The target is a DeoR family transcriptional regulator from Oscillospiraceae, possibly a single domain of it.

Target sequence: MENKSIEEIANSQKNFLSTKEVAAVLGISPLTFRRRVEEYAELFPIERVGRIYRIPKEPFIAYVRTGKAHK

Starting nanobody, numbered sequentially along the chain: EVQLLESGGGLVQPGGSLRLSCAASGRTSSLFAMGWFRQAPGKGREFVATIRVLSDKTYYGDSVKGRFTISRDNSKNTAYLQMNSLRAEDTAVYYCAASAGLFPHFTLPEDYNYWGQGTQVTVSS

The two are predicted to dock like this:
């Protein structure tokens, strides 16, 4: 299975995910994620640090599991 | 691959009801959503309703909200569209669609990877 399991990411020691990791869980390409990043930012936090995005893991996992926005 | 098979279309009088079914088969574990679009002659595809696989959260197009209900049977990989209070403007080919991507609202045809062949719904006196 090419996309990472939500359980693998939930169990990792990471506090933040990259756009590549988030896109894999969402089942989309990183390009598609970046093109729609403002829509996704309404649903889970997306932080910009310099020129890259990072995504807090726990609110993202909660969104994937519930379909509801999480901060 | 995922295959989608719609059923339940037909002819009904205004104010009547129909229930559409969409059975998914194949690699269904990759799906995040199942939904319905419709297309009337000479028009583009219109979003009708979608349900998320994991959470059963539902989304409806404005023109059907309050009249149509989407639901799912997890054990059968089947989505249902209960259509009540049907009107002539509901006449269309209804397409089942499924997505292997998790999108914010699932309202765009490009959000969906798999499509059924369609079932005709005709609302006429």

All structures and binding effects here are model predictions, and experiments could show something different.

## Trial 1: position 111

Replacing the binder's aspartate 111 with tyrosine greatly reduces predicted binding. In the starting design, Asp111 in CDR3 forms a salt bridge with Arg36 on a target helix. Tyrosine is bulky and uncharged, so it cannot make that pairing, and the variant has no reliably modelled position on the target.

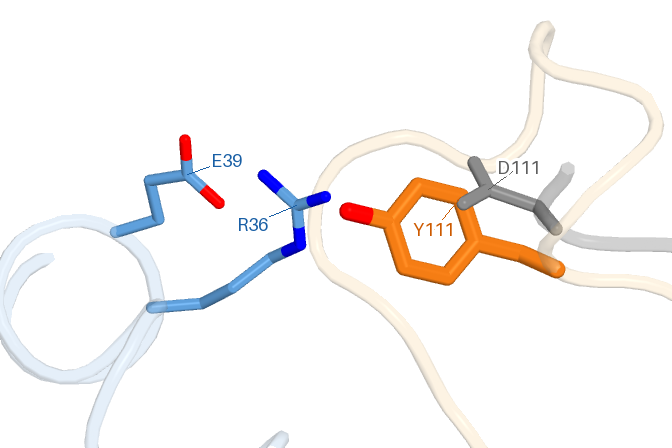
Aspartate 111 to tyrosine near target Arg36 and Glu39, with the old side chain in gray, the new one in orange and target residues in blue. The close-ups each come from a single predicted structure, whose polar contacts are dashed; the text counts only contacts that most of the models share.

## Trial 2: position 104

Changing proline 104 to lysine in CDR3 is computed to be strongly unfavorable. The proline rests against the target's helical residues Glu39, Tyr40 and Leu43. Lysine could in principle pair with a glutamate, but no dependable complex emerges. The loss of the compact, rigid ring is a likely cause.

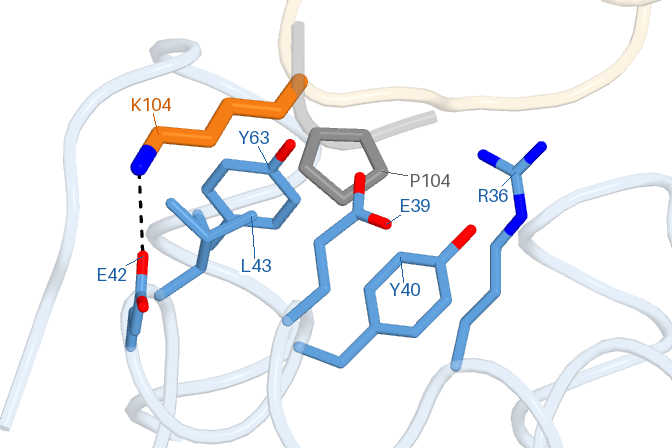
Proline 104 to lysine, with target Arg36, Glu39, Tyr40, Glu42, Leu43 and Tyr63.

## Trial 3: position 103

With phenylalanine 103 changed to tyrosine, predicted binding is improved. This CDR3 ring originally lies against the target's Ile28 and Arg36, and as tyrosine it keeps only the Ile28 contact. The added hydroxyl may suit a partly polar setting, but no new hydrogen bond appears, so the contacts leave the gain unexplained. The Tyr103 design becomes the parent sequence.

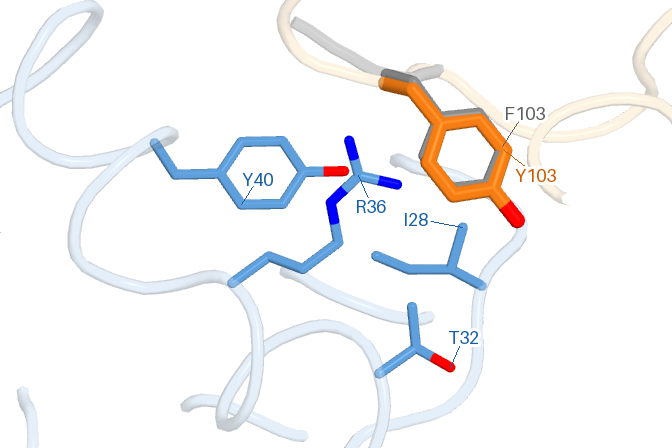
Phenylalanine 103 to tyrosine, with target Ile28, Thr32, Arg36 and Tyr40.

## Trial 4: position 104

Computed binding goes down sharply when proline 104 is changed to alanine. In the parent sequence, the proline sits against the target's Glu39 and Tyr40, whereas the alanine variant cannot be placed with confidence. Alanine is small and neutral, which suggests that lysine's length and charge were not the whole problem.

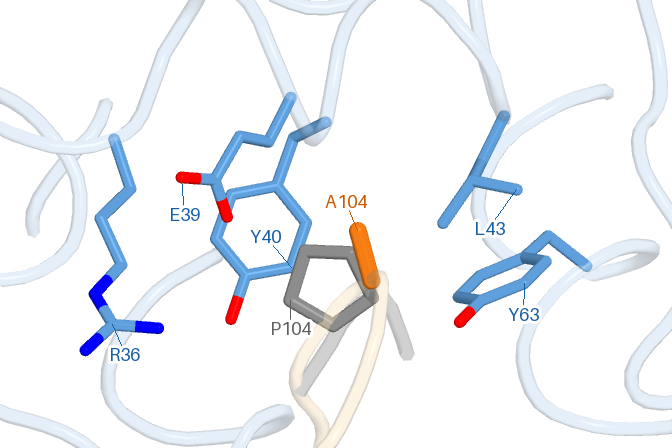
Proline 104 to alanine, with target Arg36, Glu39, Tyr40, Leu43 and Tyr63.

## Trial 5: position 101

The replacement of glycine 101 with serine greatly reduces predicted binding. This CDR3 glycine only grazes the target's Leu26, Gly27 and Ile28. Serine adds a hydrogen bond to the backbone of Gly27, and binder Tyr103 comes to touch target Arg36, while binder Lys57 loses contact with target Gly67. The new bond may come at the price of crowding or straining the loop.

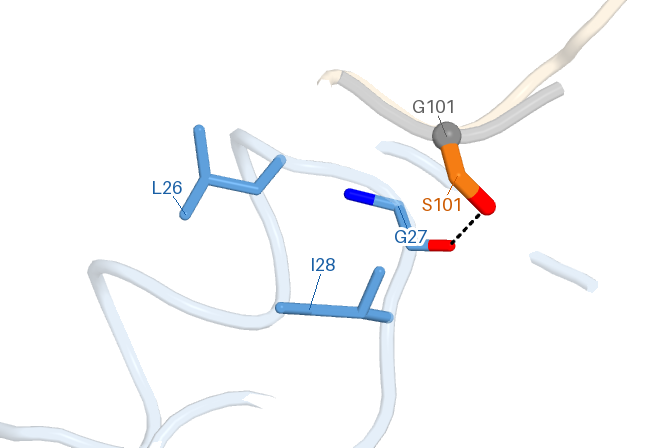
Glycine 101 to serine, with target Leu26, Gly27 and Ile28.

## Trial 6: position 104

Proline 104 to phenylalanine is computed to be highly unfavorable. An aromatic ring offers more nonpolar surface for the spot beside the target's Glu39 and Tyr40, yet no trustworthy arrangement is found. Extra surface apparently cannot substitute for proline's shape and its restraint on the backbone.

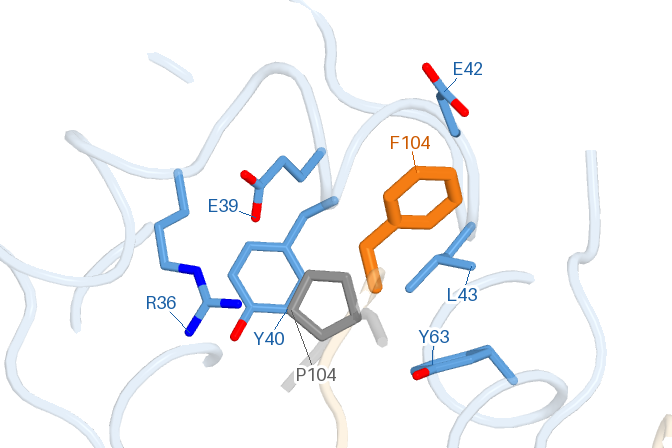
Proline 104 to phenylalanine, with target Arg36, Glu39, Tyr40, Glu42, Leu43 and Tyr63.

## Trial 7: position 111

Changing aspartate 111 to glutamate sends computed binding far down. The salt bridge with target Arg36 survives, and binder Arg52 gains a hydrogen bond to the backbone of target Gly67. However, binder Phe32 leaves target Leu26, and binder Ser55 loses both its hydrogen bond and its packing with target Thr66. Fitting the longer acid may shift the nanobody enough to disturb CDR1 and CDR2.

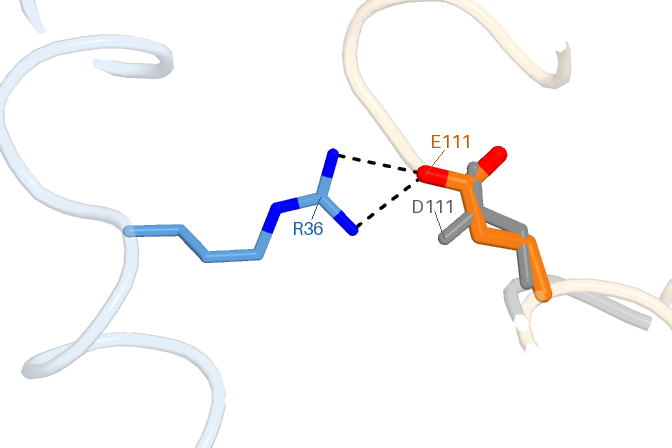
Aspartate 111 to glutamate, with target Arg36.

## Trial 8: position 108

Predicted binding is reduced when leucine 108 in CDR3 becomes isoleucine. Both side chains merely brush the target's Arg36, so the contacts do not account for the drop. Isoleucine branches closer to the backbone, which might suit the loop less well.

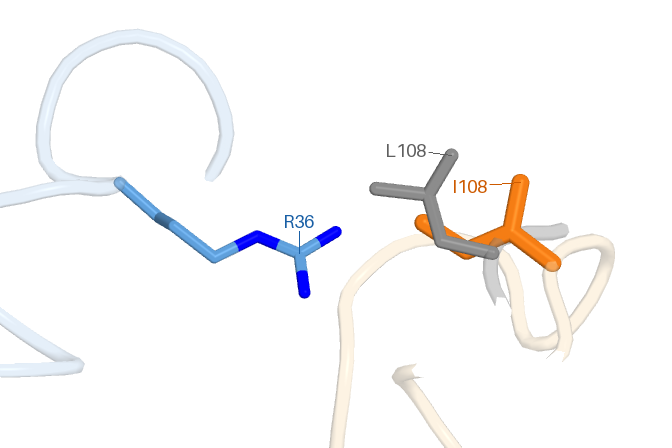
Leucine 108 to isoleucine, with target Arg36.

## Trial 9: position 111

Aspartate 111 to glycine greatly reduces predicted binding. Removing the side chain takes away the partner of target Arg36, and the complex is no longer modelled with confidence. Since glycine adds no bulk, the result points to the missing charge, although a looser loop could contribute.

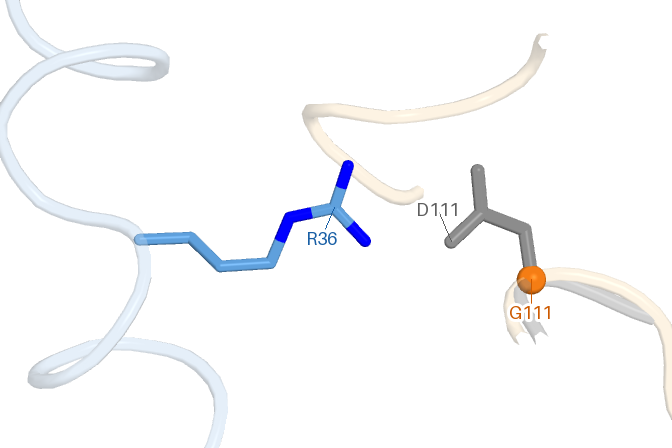
Aspartate 111 to glycine, laid onto the parent sequence's pose, with target Arg36.

## Trial 10: position 104

When proline 104 is changed to valine, computed binding goes down steeply. Valine is nonpolar and close to proline in size, but the fit against the target's Glu39 and Tyr40 gives way to an uncertain placement. This strengthens the inference that the ring itself matters, perhaps by holding CDR3 in shape.

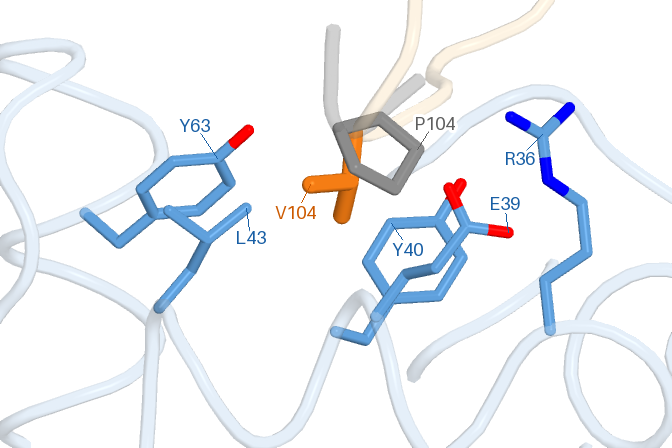
Proline 104 to valine, laid onto the parent sequence's pose, with target Arg36, Glu39, Tyr40, Leu43 and Tyr63.

## Trial 11: position 101

Replacing glycine 101 with aspartate is computed to be very unfavorable. Glycine passes lightly over the target's Leu26, Gly27 and Ile28, which offer no positive charge to complement an acid. The variant yields no credible complex, plausibly because there is little room for a side chain.

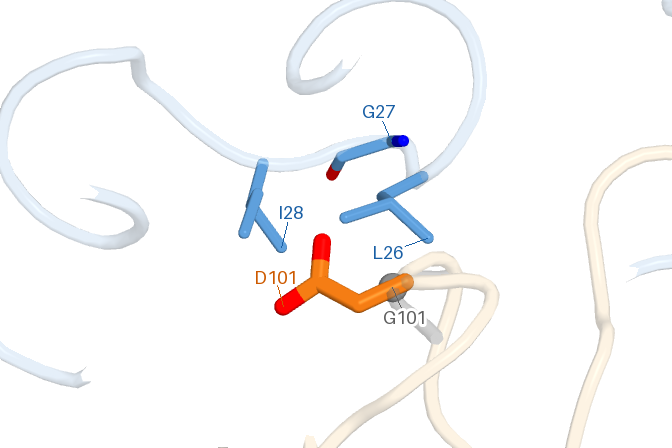
Glycine 101 to aspartate, laid onto the parent sequence's pose, with target Leu26, Gly27 and Ile28.

## Trial 12: position 101

Predicted binding is much reduced by changing glycine 101 to asparagine. This neutral counterpart of aspartate also leaves the nanobody without a dependable position, so charge alone is an unlikely explanation. Together with serine, these results suggest that passing the target's Gly27 requires glycine's small size or backbone freedom.

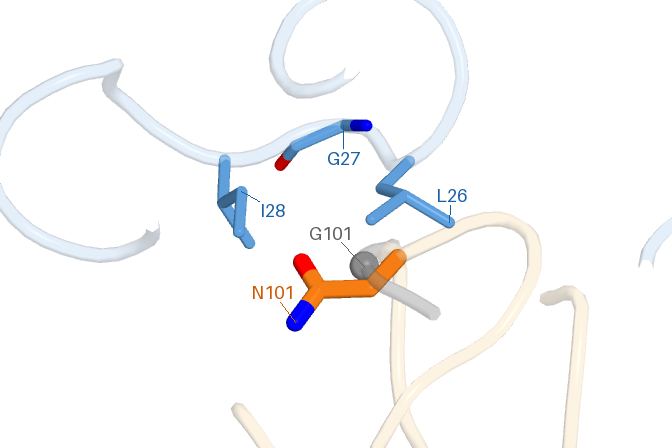
Glycine 101 to asparagine, with target Leu26, Gly27 and Ile28.

## Trial 13: position 55

Serine 55 to glutamate, in CDR2, reduces predicted binding. Serine lies against target Thr66 and hydrogen bonds to its backbone, whereas glutamate only skims Thr66 and Gly67. The binder's Phe32 also loses contact with target Leu26, and its Arg52 and Lys57 no longer pack against Gly67. A long, charged side chain seems to loosen this side of the interface.

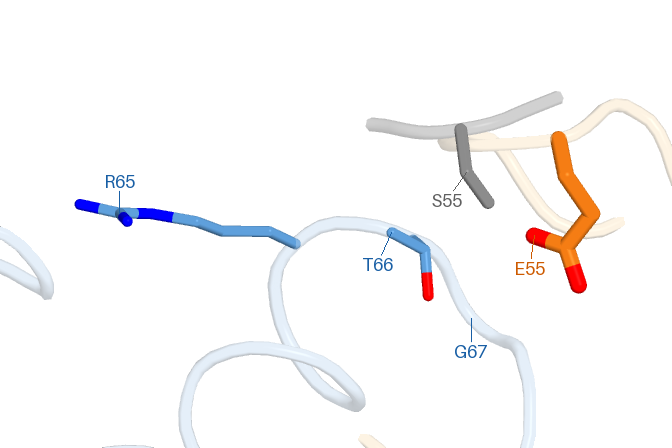
Serine 55 to glutamate, with target Arg65, Thr66 and Gly67.

## Trial 14: position 55

Computed binding goes up when serine 55 is changed to isoleucine. The new side chain still lies against target Thr66, although the hydrogen bond is gone and binder Arg52 stops packing against target Gly67. Threonine has a methyl group, so a better nonpolar fit may outweigh these losses. Ile55 joins Tyr103 in the parent sequence.

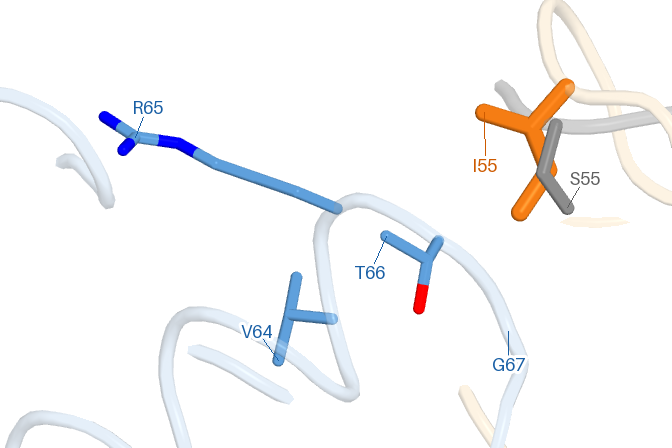
Serine 55 to isoleucine, with target Val64, Arg65, Thr66 and Gly67.

## Trial 15: position 102

Changing leucine 102 to phenylalanine in CDR3 is computed to be strongly unfavorable. Both residues nestle against the target's Leu26, Tyr63 and Val64, and both use their backbone to hydrogen bond with Tyr40 and the backbone of Leu26. Only the contact between binder Lys57 and target Gly67 is lost, which hardly explains so large a drop. The ring may be too big or too flat for this hydrophobic patch.

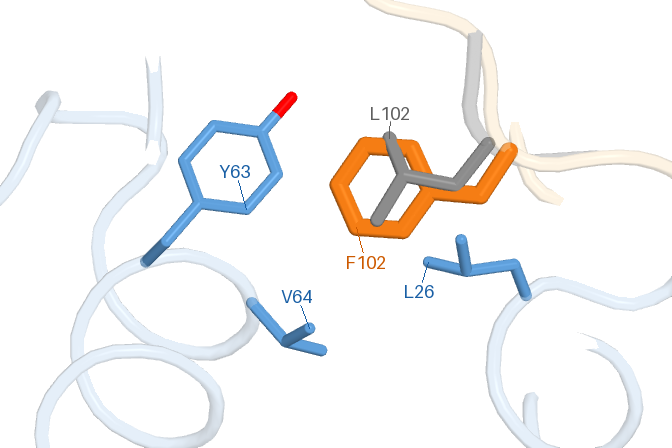
Leucine 102 to phenylalanine, with target Leu26, Tyr63 and Val64.

## Trial 16: position 108

With leucine 108 changed to lysine, predicted binding is essentially unchanged. Leucine makes only glancing contact with target Arg36, and lysine puts a like charge near it. A flexible side chain at the edge of the interface can probably let solvent soften the repulsion. The parent sequence keeps Leu108.

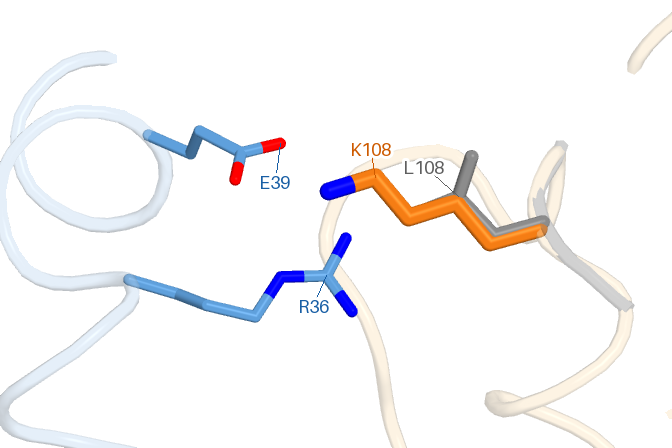
Leucine 108 to lysine, with target Arg36 and Glu39.

## Trial 17: position 111

Computed binding goes down heavily with the replacement of aspartate 111 by proline. Proline cannot form the salt bridge with target Arg36 and also restricts the backbone. As with tyrosine and glycine, the other uncharged residues tried here, no reliable complex is obtained.

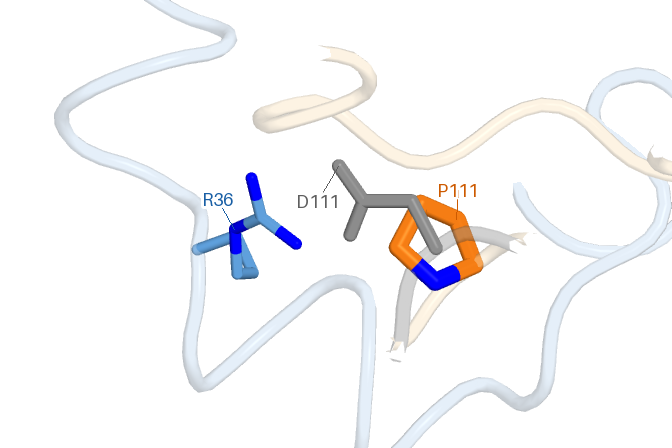
Aspartate 111 to proline, laid onto the parent sequence's pose, with target Arg36.

## Trial 18: position 108

Leucine 108 to arginine leaves predicted binding about the same. Where leucine just grazed target Arg36, arginine lies against it and forms a salt bridge with target Glu39, while binder Pro104 regains contact with target Leu43. Repulsion between the arginines may cancel these gains. The replacement is not carried forward.

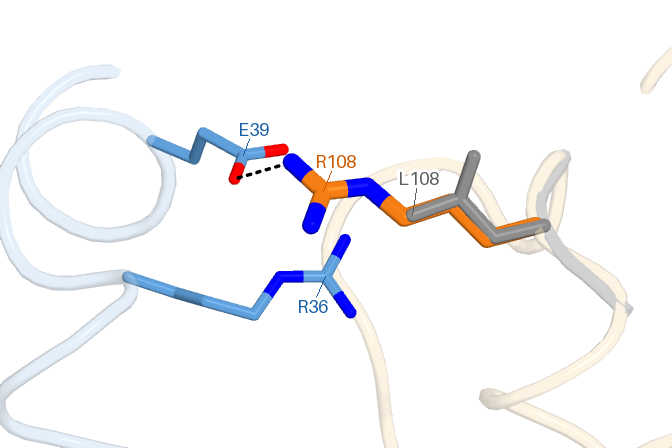
Leucine 108 to arginine, with target Arg36 and Glu39.

## The resulting design

The best design combines phenylalanine 103 to tyrosine with serine 55 to isoleucine. Its predicted binding is greatly improved over the start, and its interface is modelled with confidence.

Final sequence: EVQLLESGGGLVQPGGSLRLSCAASGRTSSLFAMGWFRQAPGKGREFVATIRVLIDKTYYGDSVKGRFTISRDNSKNTAYLQMNSLRAEDTAVYYCAASAGLYPHFTLPEDYNYWGQGTQVTVSS

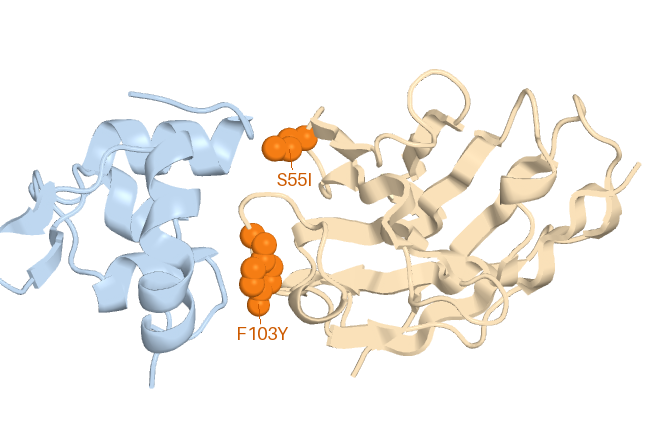
The whole final complex, with the target in pale blue, the binder in pale orange and the changed side chains, Ile55 and Tyr103, as orange spheres.

## What the predictions favor

The predictions favor a precisely shaped CDR3. Binder Leu102 fits the hydrophobic patch of target Leu26, Tyr63 and Val64, with its backbone hydrogen bonded to Leu26 and Tyr40. Beside it, the binder is best served by glycine at 101, tyrosine at 103 against target Ile28, and proline at 104 against target Glu39 and Tyr40. Position 111 calls for aspartate to pair with target Arg36, and both the charge and the short reach appear to matter.

In CDR2, nonpolar isoleucine at 55 is preferred against target Thr66. Binder Arg52 hydrogen bonds to the backbone of target Val64, binder Lys57 rests on target Gly67, and Phe32 in CDR1 meets target Leu26, though none of these was varied. Binder position 108 accepts leucine, lysine or arginine about equally.

The predictions argue against adding a side chain at 101, enlarging Leu102 to phenylalanine, replacing Pro104 or Asp111, or using glutamate at 55 or isoleucine at 108. An extra hydrogen bond or salt bridge does not by itself improve computed binding to this target, where preserving the fit of the loops seems to count for more.